The target is 4-hydroxy-4-methyl-2-oxoglutarate aldolase from Mesangiospermae.

Target sequence: MAALPLATAEVCDANPHLIMNGELCALQPIFQIYGRRQVFAGPIVTLKVYEDNVLIREFLEEKGHGRVLVVDGGGSMRCAILGGNPVQQAQNNGWAGIVVNGCLRDVDEINGCDIGVRALNSHPMKANKKGMGEKHVPVTIAGTRICDGEWLYADTDGILVSRTELTV

Starting nanobody binder, numbered sequentially along its chain: EVQLVESGGGLVQPGGSLTLSCAASGFPISLLRMAWYRQAPGKKRELVAFILTNGFIHYMDSVKGRFTISRDNAKNSVYLQMNSLRAEDTAVYYCAAVNPDTRVMSWGQGTLVTVSS

Co-folded model of the target and the binder:
């Protein structure tokens, strides 16, 4: 499911009541833009990990069906939990995007992939492979509580999370 | 569960001023998103202004520059200072609160503001 061209700034301007009542939230602007696709949207799948890349790879090996994987990596700046091969796999499996509260590596390879990626920054060191984490749990990222099945909308101005799918 | 009681409405001439108050009880407003809405006769209830838990304030274009929202966490109260009032500001004004963790929205009973010669 490809997102219609919803500009995040226009969505905010048109929906102040949804911002007030909590159905629409703007994430704090802590992410760098990666991947070739700067505009993306889709229903959210959540994952909570800490300095571990196994569950991220497991998700991205699944068929994406236009979903966005939202990974709370605890904000760790000590290693990369996402690299080039999982992002290429995500593109091939039809994921719309990946948002990481943590770091990634293989930036040149990732930027060659036709998929949307957001992360705090890059880091050359690889994360552990312990297989620890929690799938489908609520996460708090960039000042916003995000739940499985909510909707994410991203462009170069930022990231919105909506309780339900938006139509402009 | 928060209870909200508005006060301060009344009859005022065009160009005049009023201050609305919203007293909250049962939950600290420092943890809530607080807003004023209004409903004119025959119209849908519309947002006027809000203040988020982090202090960010938003005004709708129709009131920007004339109205000021504020809160006093110690008195657990939210205010709407309305200046340069116009006939189109005539409405019942409602205080609203949203708990951002539960997303439950609470409403006051409303207070009538009439702007008329």
């Amino acid at each position: 499911m490809a997102a219609l061209p919803l500009a995040t700034a226009e969505v905010c301007d048109a929906n102040p009541h949804l911002i007030m009542n909590g159905e629409l939230c703007a994430l704090q602007p802590i992410f760098q833009i990666y991947g070739r696709r700067q505009v993306f949207a889709g229903p959210i799948v959540t994952l909570k990990v800490y300095e571990d890349n196994v569950l991220i790879r497991e998700f991205l090996e699944e068929k994406g069906h236009g979903r966005v994987l939202v990974v709370d990596g605890g904000g760790s700046m000590r290693c990369a939990i996402l690299g080039g091969n999982p992002v290429q796999q995500a593109q091939n499996n039809g994921w719309a995007g990946i948002v990481v509260n943590g770091c990634l590596r293989d930036v040149d390879e990732i930027n060659g992939c036709d998929i949307g990626v957001r992360a705090l920054n890059s880091h050359p060191m690889k994360a552990n492979k312990k297989g620890m984490g929690e799938k489908h749990v609520p996460v708090t990222i960039a000042g916003t509580r995000i739940c499985d099945g909510e909707w994410l909308y991203a462009d170069t101005d930022g990231i919105l999370v909506s309780r339900t799918e938006l139509t402009v | 569960e928060v209870q909200l009681v508005e006060s301060g409405g009344g009859l005022v001439q065009p160009g005049g001023s009023l201050t609305l108050s919203c007293a909250a009880s049962g939950f600290p407003i420092s943890l809530l998103r607080m807003a004023w809405y209004r409903q004119a006769p025959g119209k849908k209830r519309e947002l006027v202004a809000f203040i988020l838990t982090n202090g960010f304030i938003h005004y709708m274009d129709s009131v920007k520059g004339r109205f000021t929202i504020s809160r006093d966490n110690a008195k657990n109260s939210v205010y709407l200072q309305m200046n340069s009032l116009r006939a189109e500001d005539t409405a019942v004004y409602y205080c609203a609160a949203v708990n951002p963790d539960t997303r439950v929205m609470s409403w006051g009973q409303g207070t009538l503001v009439t702007v008329s010669s």

Nothing here is measured in a laboratory: all structures and effects on binding are computed predictions.

Step 1. The binder's H58, in CDR2, rests against target P16, while its I29, in CDR1, has no lasting contact. How would you describe the impact of I29→V with H58→W on binding?

Prediction: Positive, most likely, and both mutations enter the running best. W58 keeps the contact with target P16, binder M60 loses its own, and V29 stays out of the interface. A broader aromatic face may cover proline better, but neither mutation is tested alone.

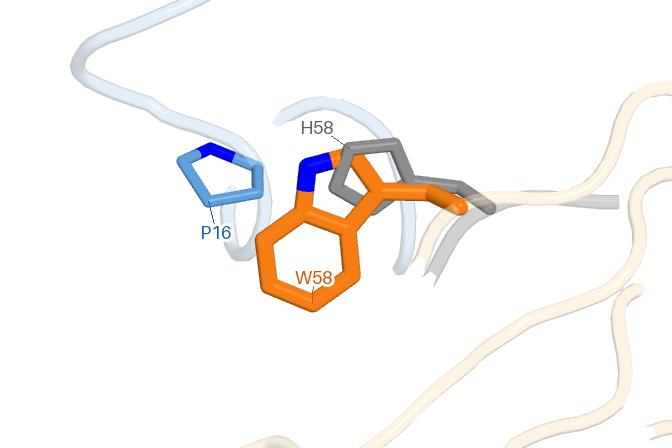
H58→W beside target P16, with the old side chain gray, the new one orange and the target blue. Dashes in these pictures mark polar contacts in a single prediction; the text counts only contacts that most of the models share.

Step 2. The binder's R103, in CDR3, lies against target R163, bringing two positive charges together. Is the R103→S version a better binder than the running best?

Prediction: No, they are on par, and R103 stays. Serine hydrogen-bonds to target R163. That bond and the relief of repulsion may roughly offset the lost packing.

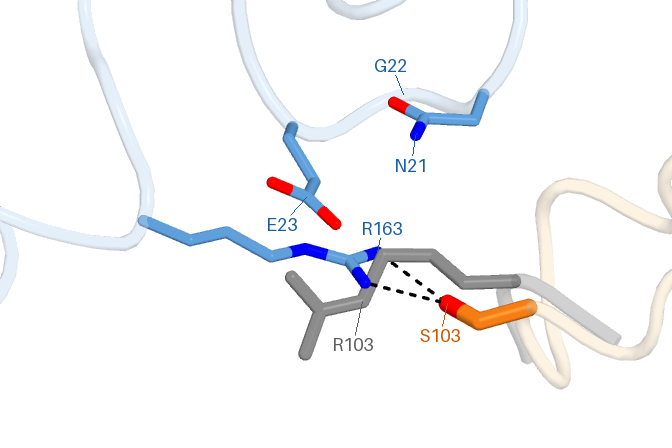
R103→S with target N21, G22, E23 and R163.

Step 3. In the binder's CDR3, V98 touches target M20 and N21, and R103 touches target R163. Does V98→I with R103→G hurt or help binding?

Prediction: It hurts badly, and neither is kept. I98 reaches the same partners as valine, while G103 makes no stable contact. Crowding by isoleucine or a looser loop with glycine could be responsible.

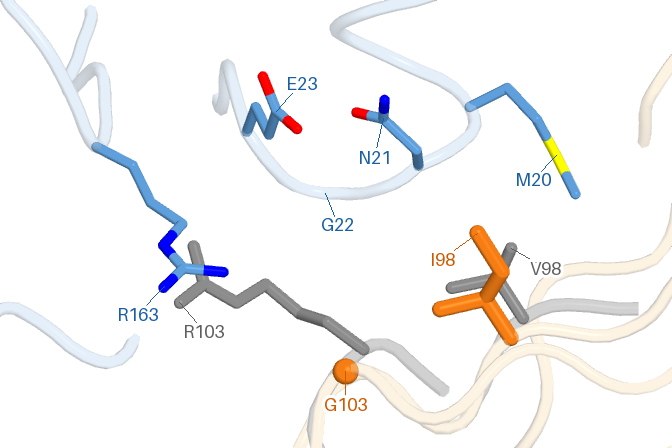
V98→I and R103→G with target M20, N21, G22, E23 and R163.

Step 4. The binder's R33, in CDR1, hydrogen-bonds to the backbone of target I19 and leans on M20; binder V98 meets target M20 and N21. Is binding up, down or flat after R33→K with V98→I?

Prediction: Far down, so the running best stands. The variant cannot be placed reliably, leaving its contacts unknown. V98→I features in this loss and the previous one, which casts suspicion on it without isolating it.

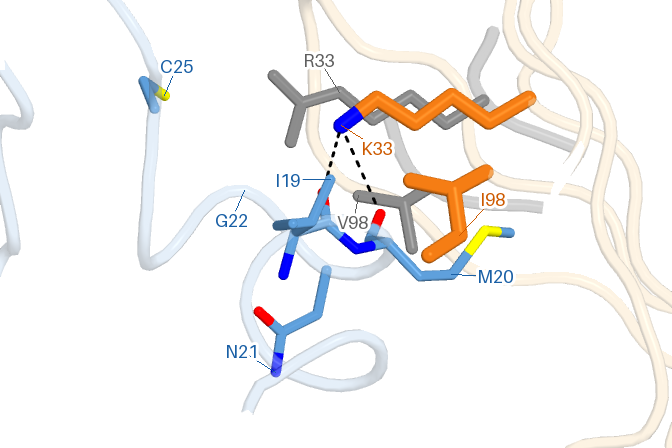
R33→K and V98→I with target I19, M20, N21, G22 and C25.

Step 5. In the binder's CDR2, L52 grazes target I19 and W58 covers target P16. How would you describe the impact of L52→G with W58→L?

Prediction: Strongly negative, most likely, and both are discarded. No dependable bound arrangement emerges. Leucine lacks an aromatic face for the proline, and glycine may loosen CDR2; either could matter.

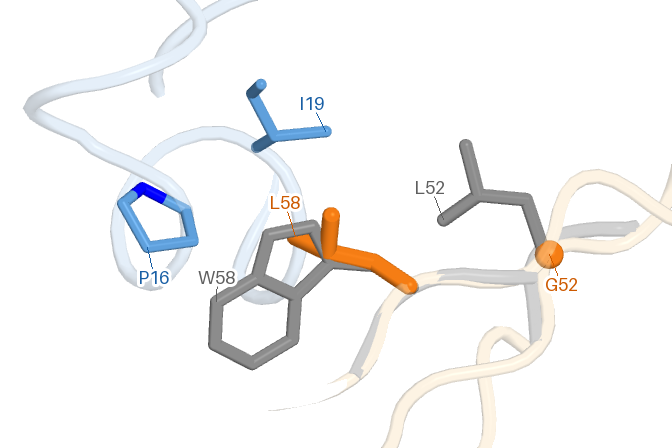
L52→G and W58→L, laid onto the earlier design's pose, with target P16 and I19.

Step 6. The binder's F50, in CDR2, spans the helical target residues P16, I19 and M20, and its R103 adjoins target R163. Does F50→L with R103→L make a better binder than the running best?

Prediction: No, a much poorer one, which is set aside. Its position on the target is uncertain. Leucine may cover the hydrophobic patch less fully than a flat ring, though the mutation at 103 could contribute.

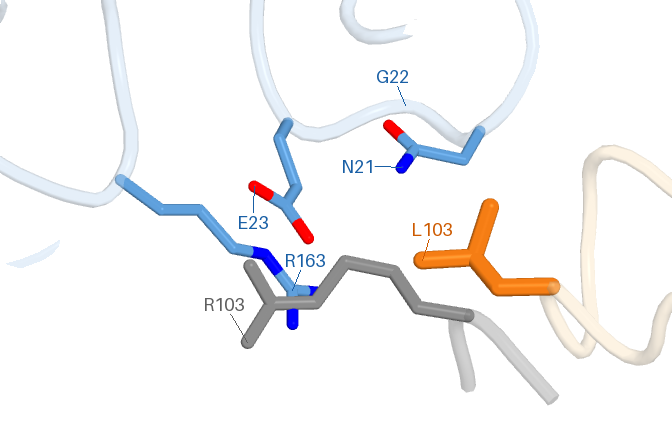
R103→L with target N21, G22, E23 and R163.

Step 7. Binder L52 only brushes target I19, and binder R103 sits against the similarly charged target R163. Does L52→Y with R103→D hurt or help?

Prediction: It hurts greatly, and neither carries forward. Aspartate might be expected to attract target R163, but there is no trustworthy bound structure, so contacts cannot explain the loss.

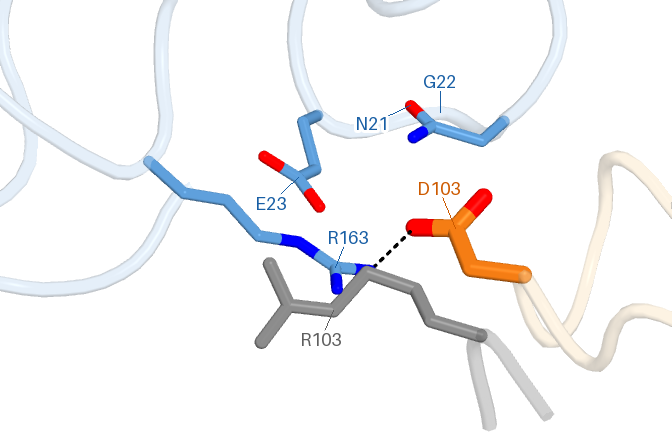
R103→D with target N21, G22, E23 and R163.

Step 8. Binder R33 still hydrogen-bonds to the target's I19 backbone and touches target M20. Up, down or flat: binding after R33→V?

Prediction: Up, and V33 joins the running best. The hydrogen bond goes, but valine stays against target M20. The binder's framework residues Y37 and L47 gain contact with that methionine as V98 loses it, and binder R103 reaches target G22. A compact hydrophobic side chain may let the methionine settle closer to the framework.

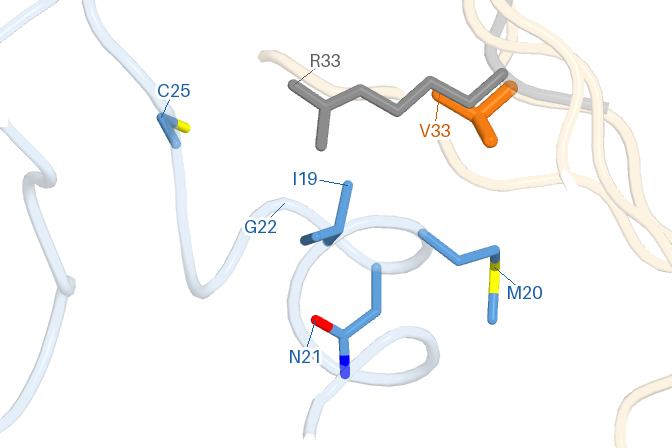
R33→V with target I19, M20, N21, G22 and C25.

Step 9. Binder F50 lies across target P16, I19 and M20. How would you describe the impact of F50→W?

Prediction: Strongly negative, most likely, so F50 remains. The variant finds no convincing placement. Tryptophan is aromatic too, but its double ring is probably too large for this space.

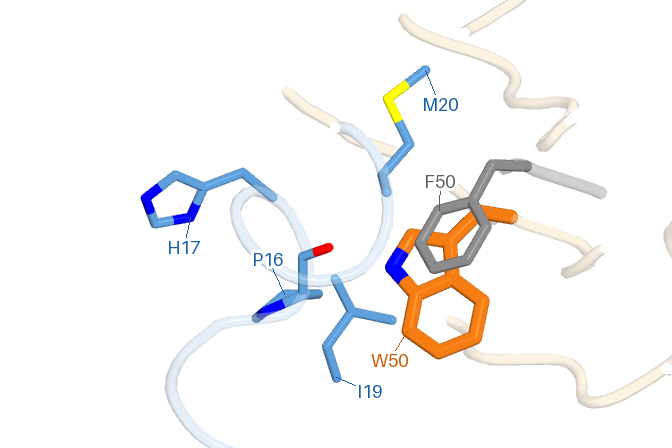
F50→W with target P16, H17, I19 and M20.

Step 10. Binder F50 contacts target P16, I19 and M20, while binder L52 skims target I19. Is the version with F50→Y and L52→F better than the running best?

Prediction: No, it is a far poorer binder and is dropped. How it would sit is unclear. Tyrosine may push a hydroxyl into a nonpolar patch, or F52 may crowd the loop.

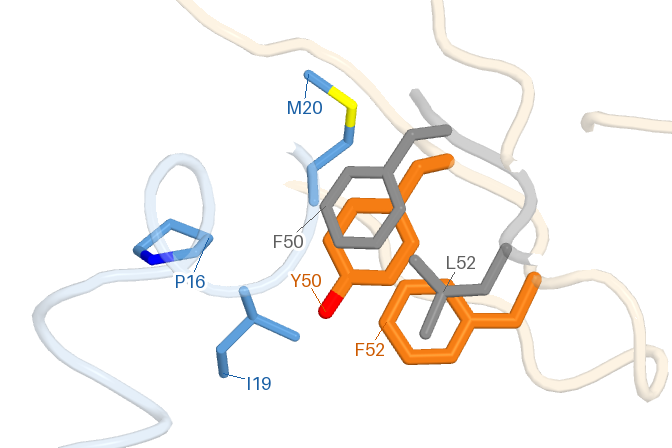
F50→Y and L52→F with target P16, I19 and M20.

Step 11. The ring of binder F50 meets target P16, I19 and M20. Does F50→L alone hurt or help?

Prediction: It hurts severely and is not kept. No reliable complex is modelled. This mutation needs no accompanying change at 103 to do damage, suggesting that the site requires phenylalanine's shape as well as its hydrophobicity.

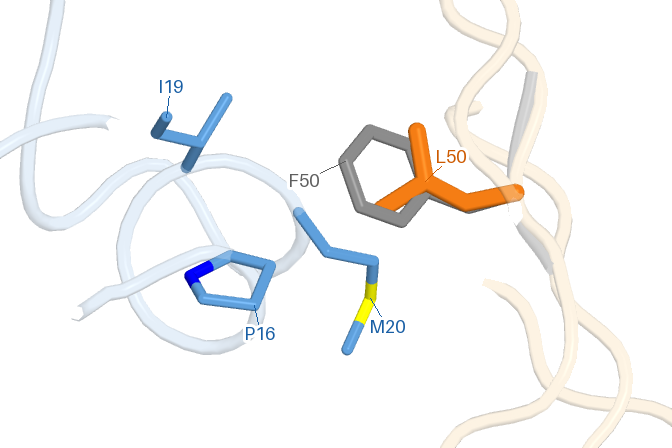
F50→L, laid onto the earlier design's pose, with target P16, I19 and M20.

Step 12. Binder R103 now touches target G22 and R163 and forms a salt bridge with target E23; binder L52 scarcely reaches target I19. Is binding up, down or flat after L52→Y with R103→F?

Prediction: Sharply down, leaving the running best unchanged. The new contacts cannot be assigned with confidence. Phenylalanine cannot form the salt bridge, and Y52 may fit poorly, but their effects are not separated.

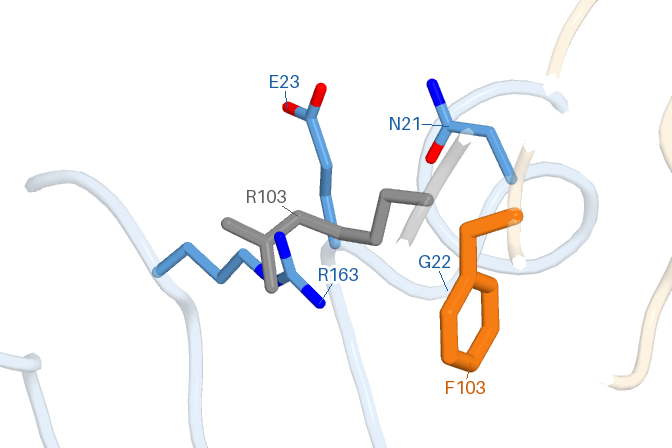
R103→F with target N21, G22, E23 and R163.

Step 13. The binder's A35, in CDR1, sits against target M20. How would you describe the impact of A35→W?

Prediction: Very negative, most likely, and A35 stays. The binder has no well-defined place on the target. Tryptophan probably fills the room that alanine leaves for the methionine.

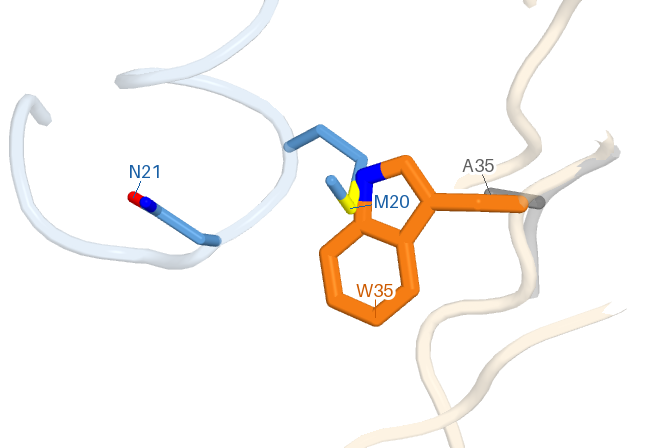
A35→W, laid onto the earlier design's pose, with target M20 and N21.

Step 14. Binder R103 pairs with target E23 and rests on target G22 and R163. With V33 present, is the R103→S version better than the running best?

Prediction: No, it is a poorer binder, so R103 is retained. Serine hydrogen-bonds to the target's N21 backbone and R163, and binder P100 gains a backbone hydrogen bond to target R163. These apparently fail to repay the lost salt bridge and packing. In step 2, where the same mutation is neutral, arginine has no such bridge to lose.

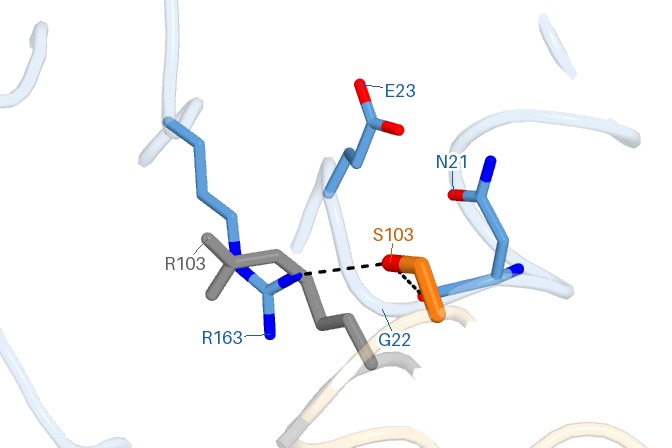
R103→S with target N21, G22, E23 and R163.

Step 15. In the binder's CDR3, M105 touches target M20, while R103 engages target G22, E23 and R163. Does R103→Y with M105→Y hurt or help?

Prediction: It hurts a great deal, and both are left behind. Y103 lies against target G22 and R163 without the salt bridge. Y105 contacts target M20 and N21, hydrogen-bonding to the latter. The lost charge or added bulk may outweigh that bond.

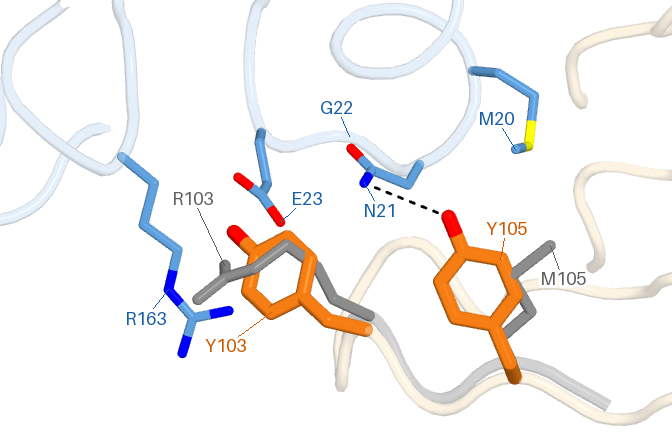
R103→Y and M105→Y with target M20, N21, G22, E23 and R163.

Step 16. Binder F50 covers target P16, I19 and M20. Up, down or flat: binding after F50→M?

Prediction: Far down, and F50 is kept. The bound arrangement is unresolved. Methionine is hydrophobic, but its flexible chain probably cannot replace a rigid, flat ring.

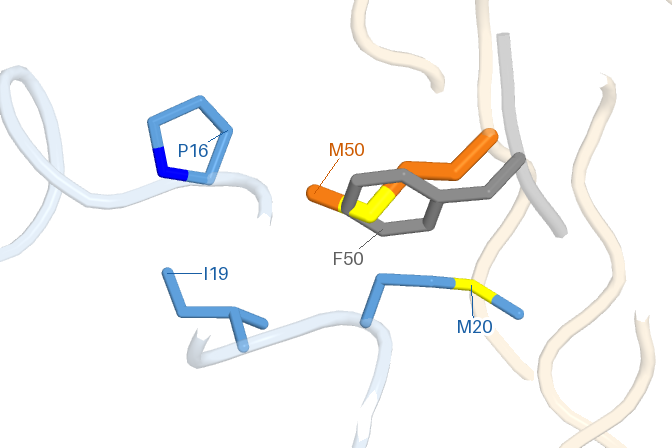
F50→M with target P16, I19 and M20.

The best design overall comes from step 8 and carries I29→V, R33→V and H58→W. It is predicted to bind far better than the start, with moderate confidence in the modelled interface.

Final sequence: EVQLVESGGGLVQPGGSLTLSCAASGFPVSLLVMAWYRQAPGKKRELVAFILTNGFIWYMDSVKGRFTISRDNAKNSVYLQMNSLRAEDTAVYYCAAVNPDTRVMSWGQGTLVTVSS

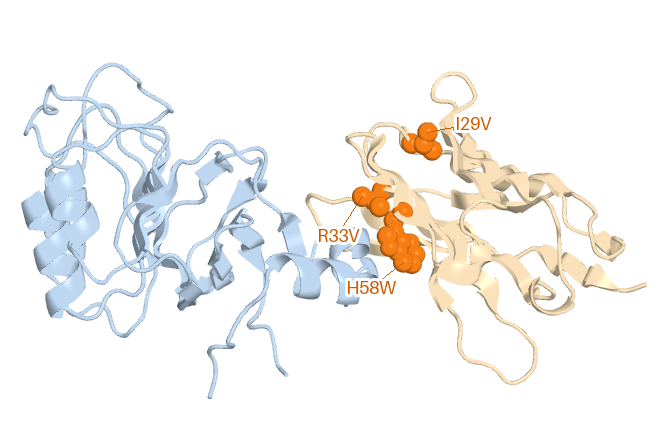
The whole final complex, with the target pale blue, the binder pale orange and side chains that differ from the start as orange spheres.

The predictions favor a binder that surrounds target M20 with largely hydrophobic side chains: compact V33 and A35, along with Y37, L47 and M105. They favor phenylalanine at binder position 50, across target P16, I19 and M20. Binder W58 adds an aromatic face against target P16, though its benefit is seen only together with V29. In the binder's CDR3, valine at 98 meets target N21, and arginine is preferred at 103 when it can pair with target E23, despite the nearby target R163.

On the binder, the predictions argue against tryptophan at 35, against tryptophan, leucine or methionine at 50, and against trading the salt bridge at 103 for hydrogen bonds. Tyrosine at 50, leucine at 58 and the replacements at 52, 98 and 105 also fare poorly, but appear only in paired mutations, so their individual costs remain uncertain.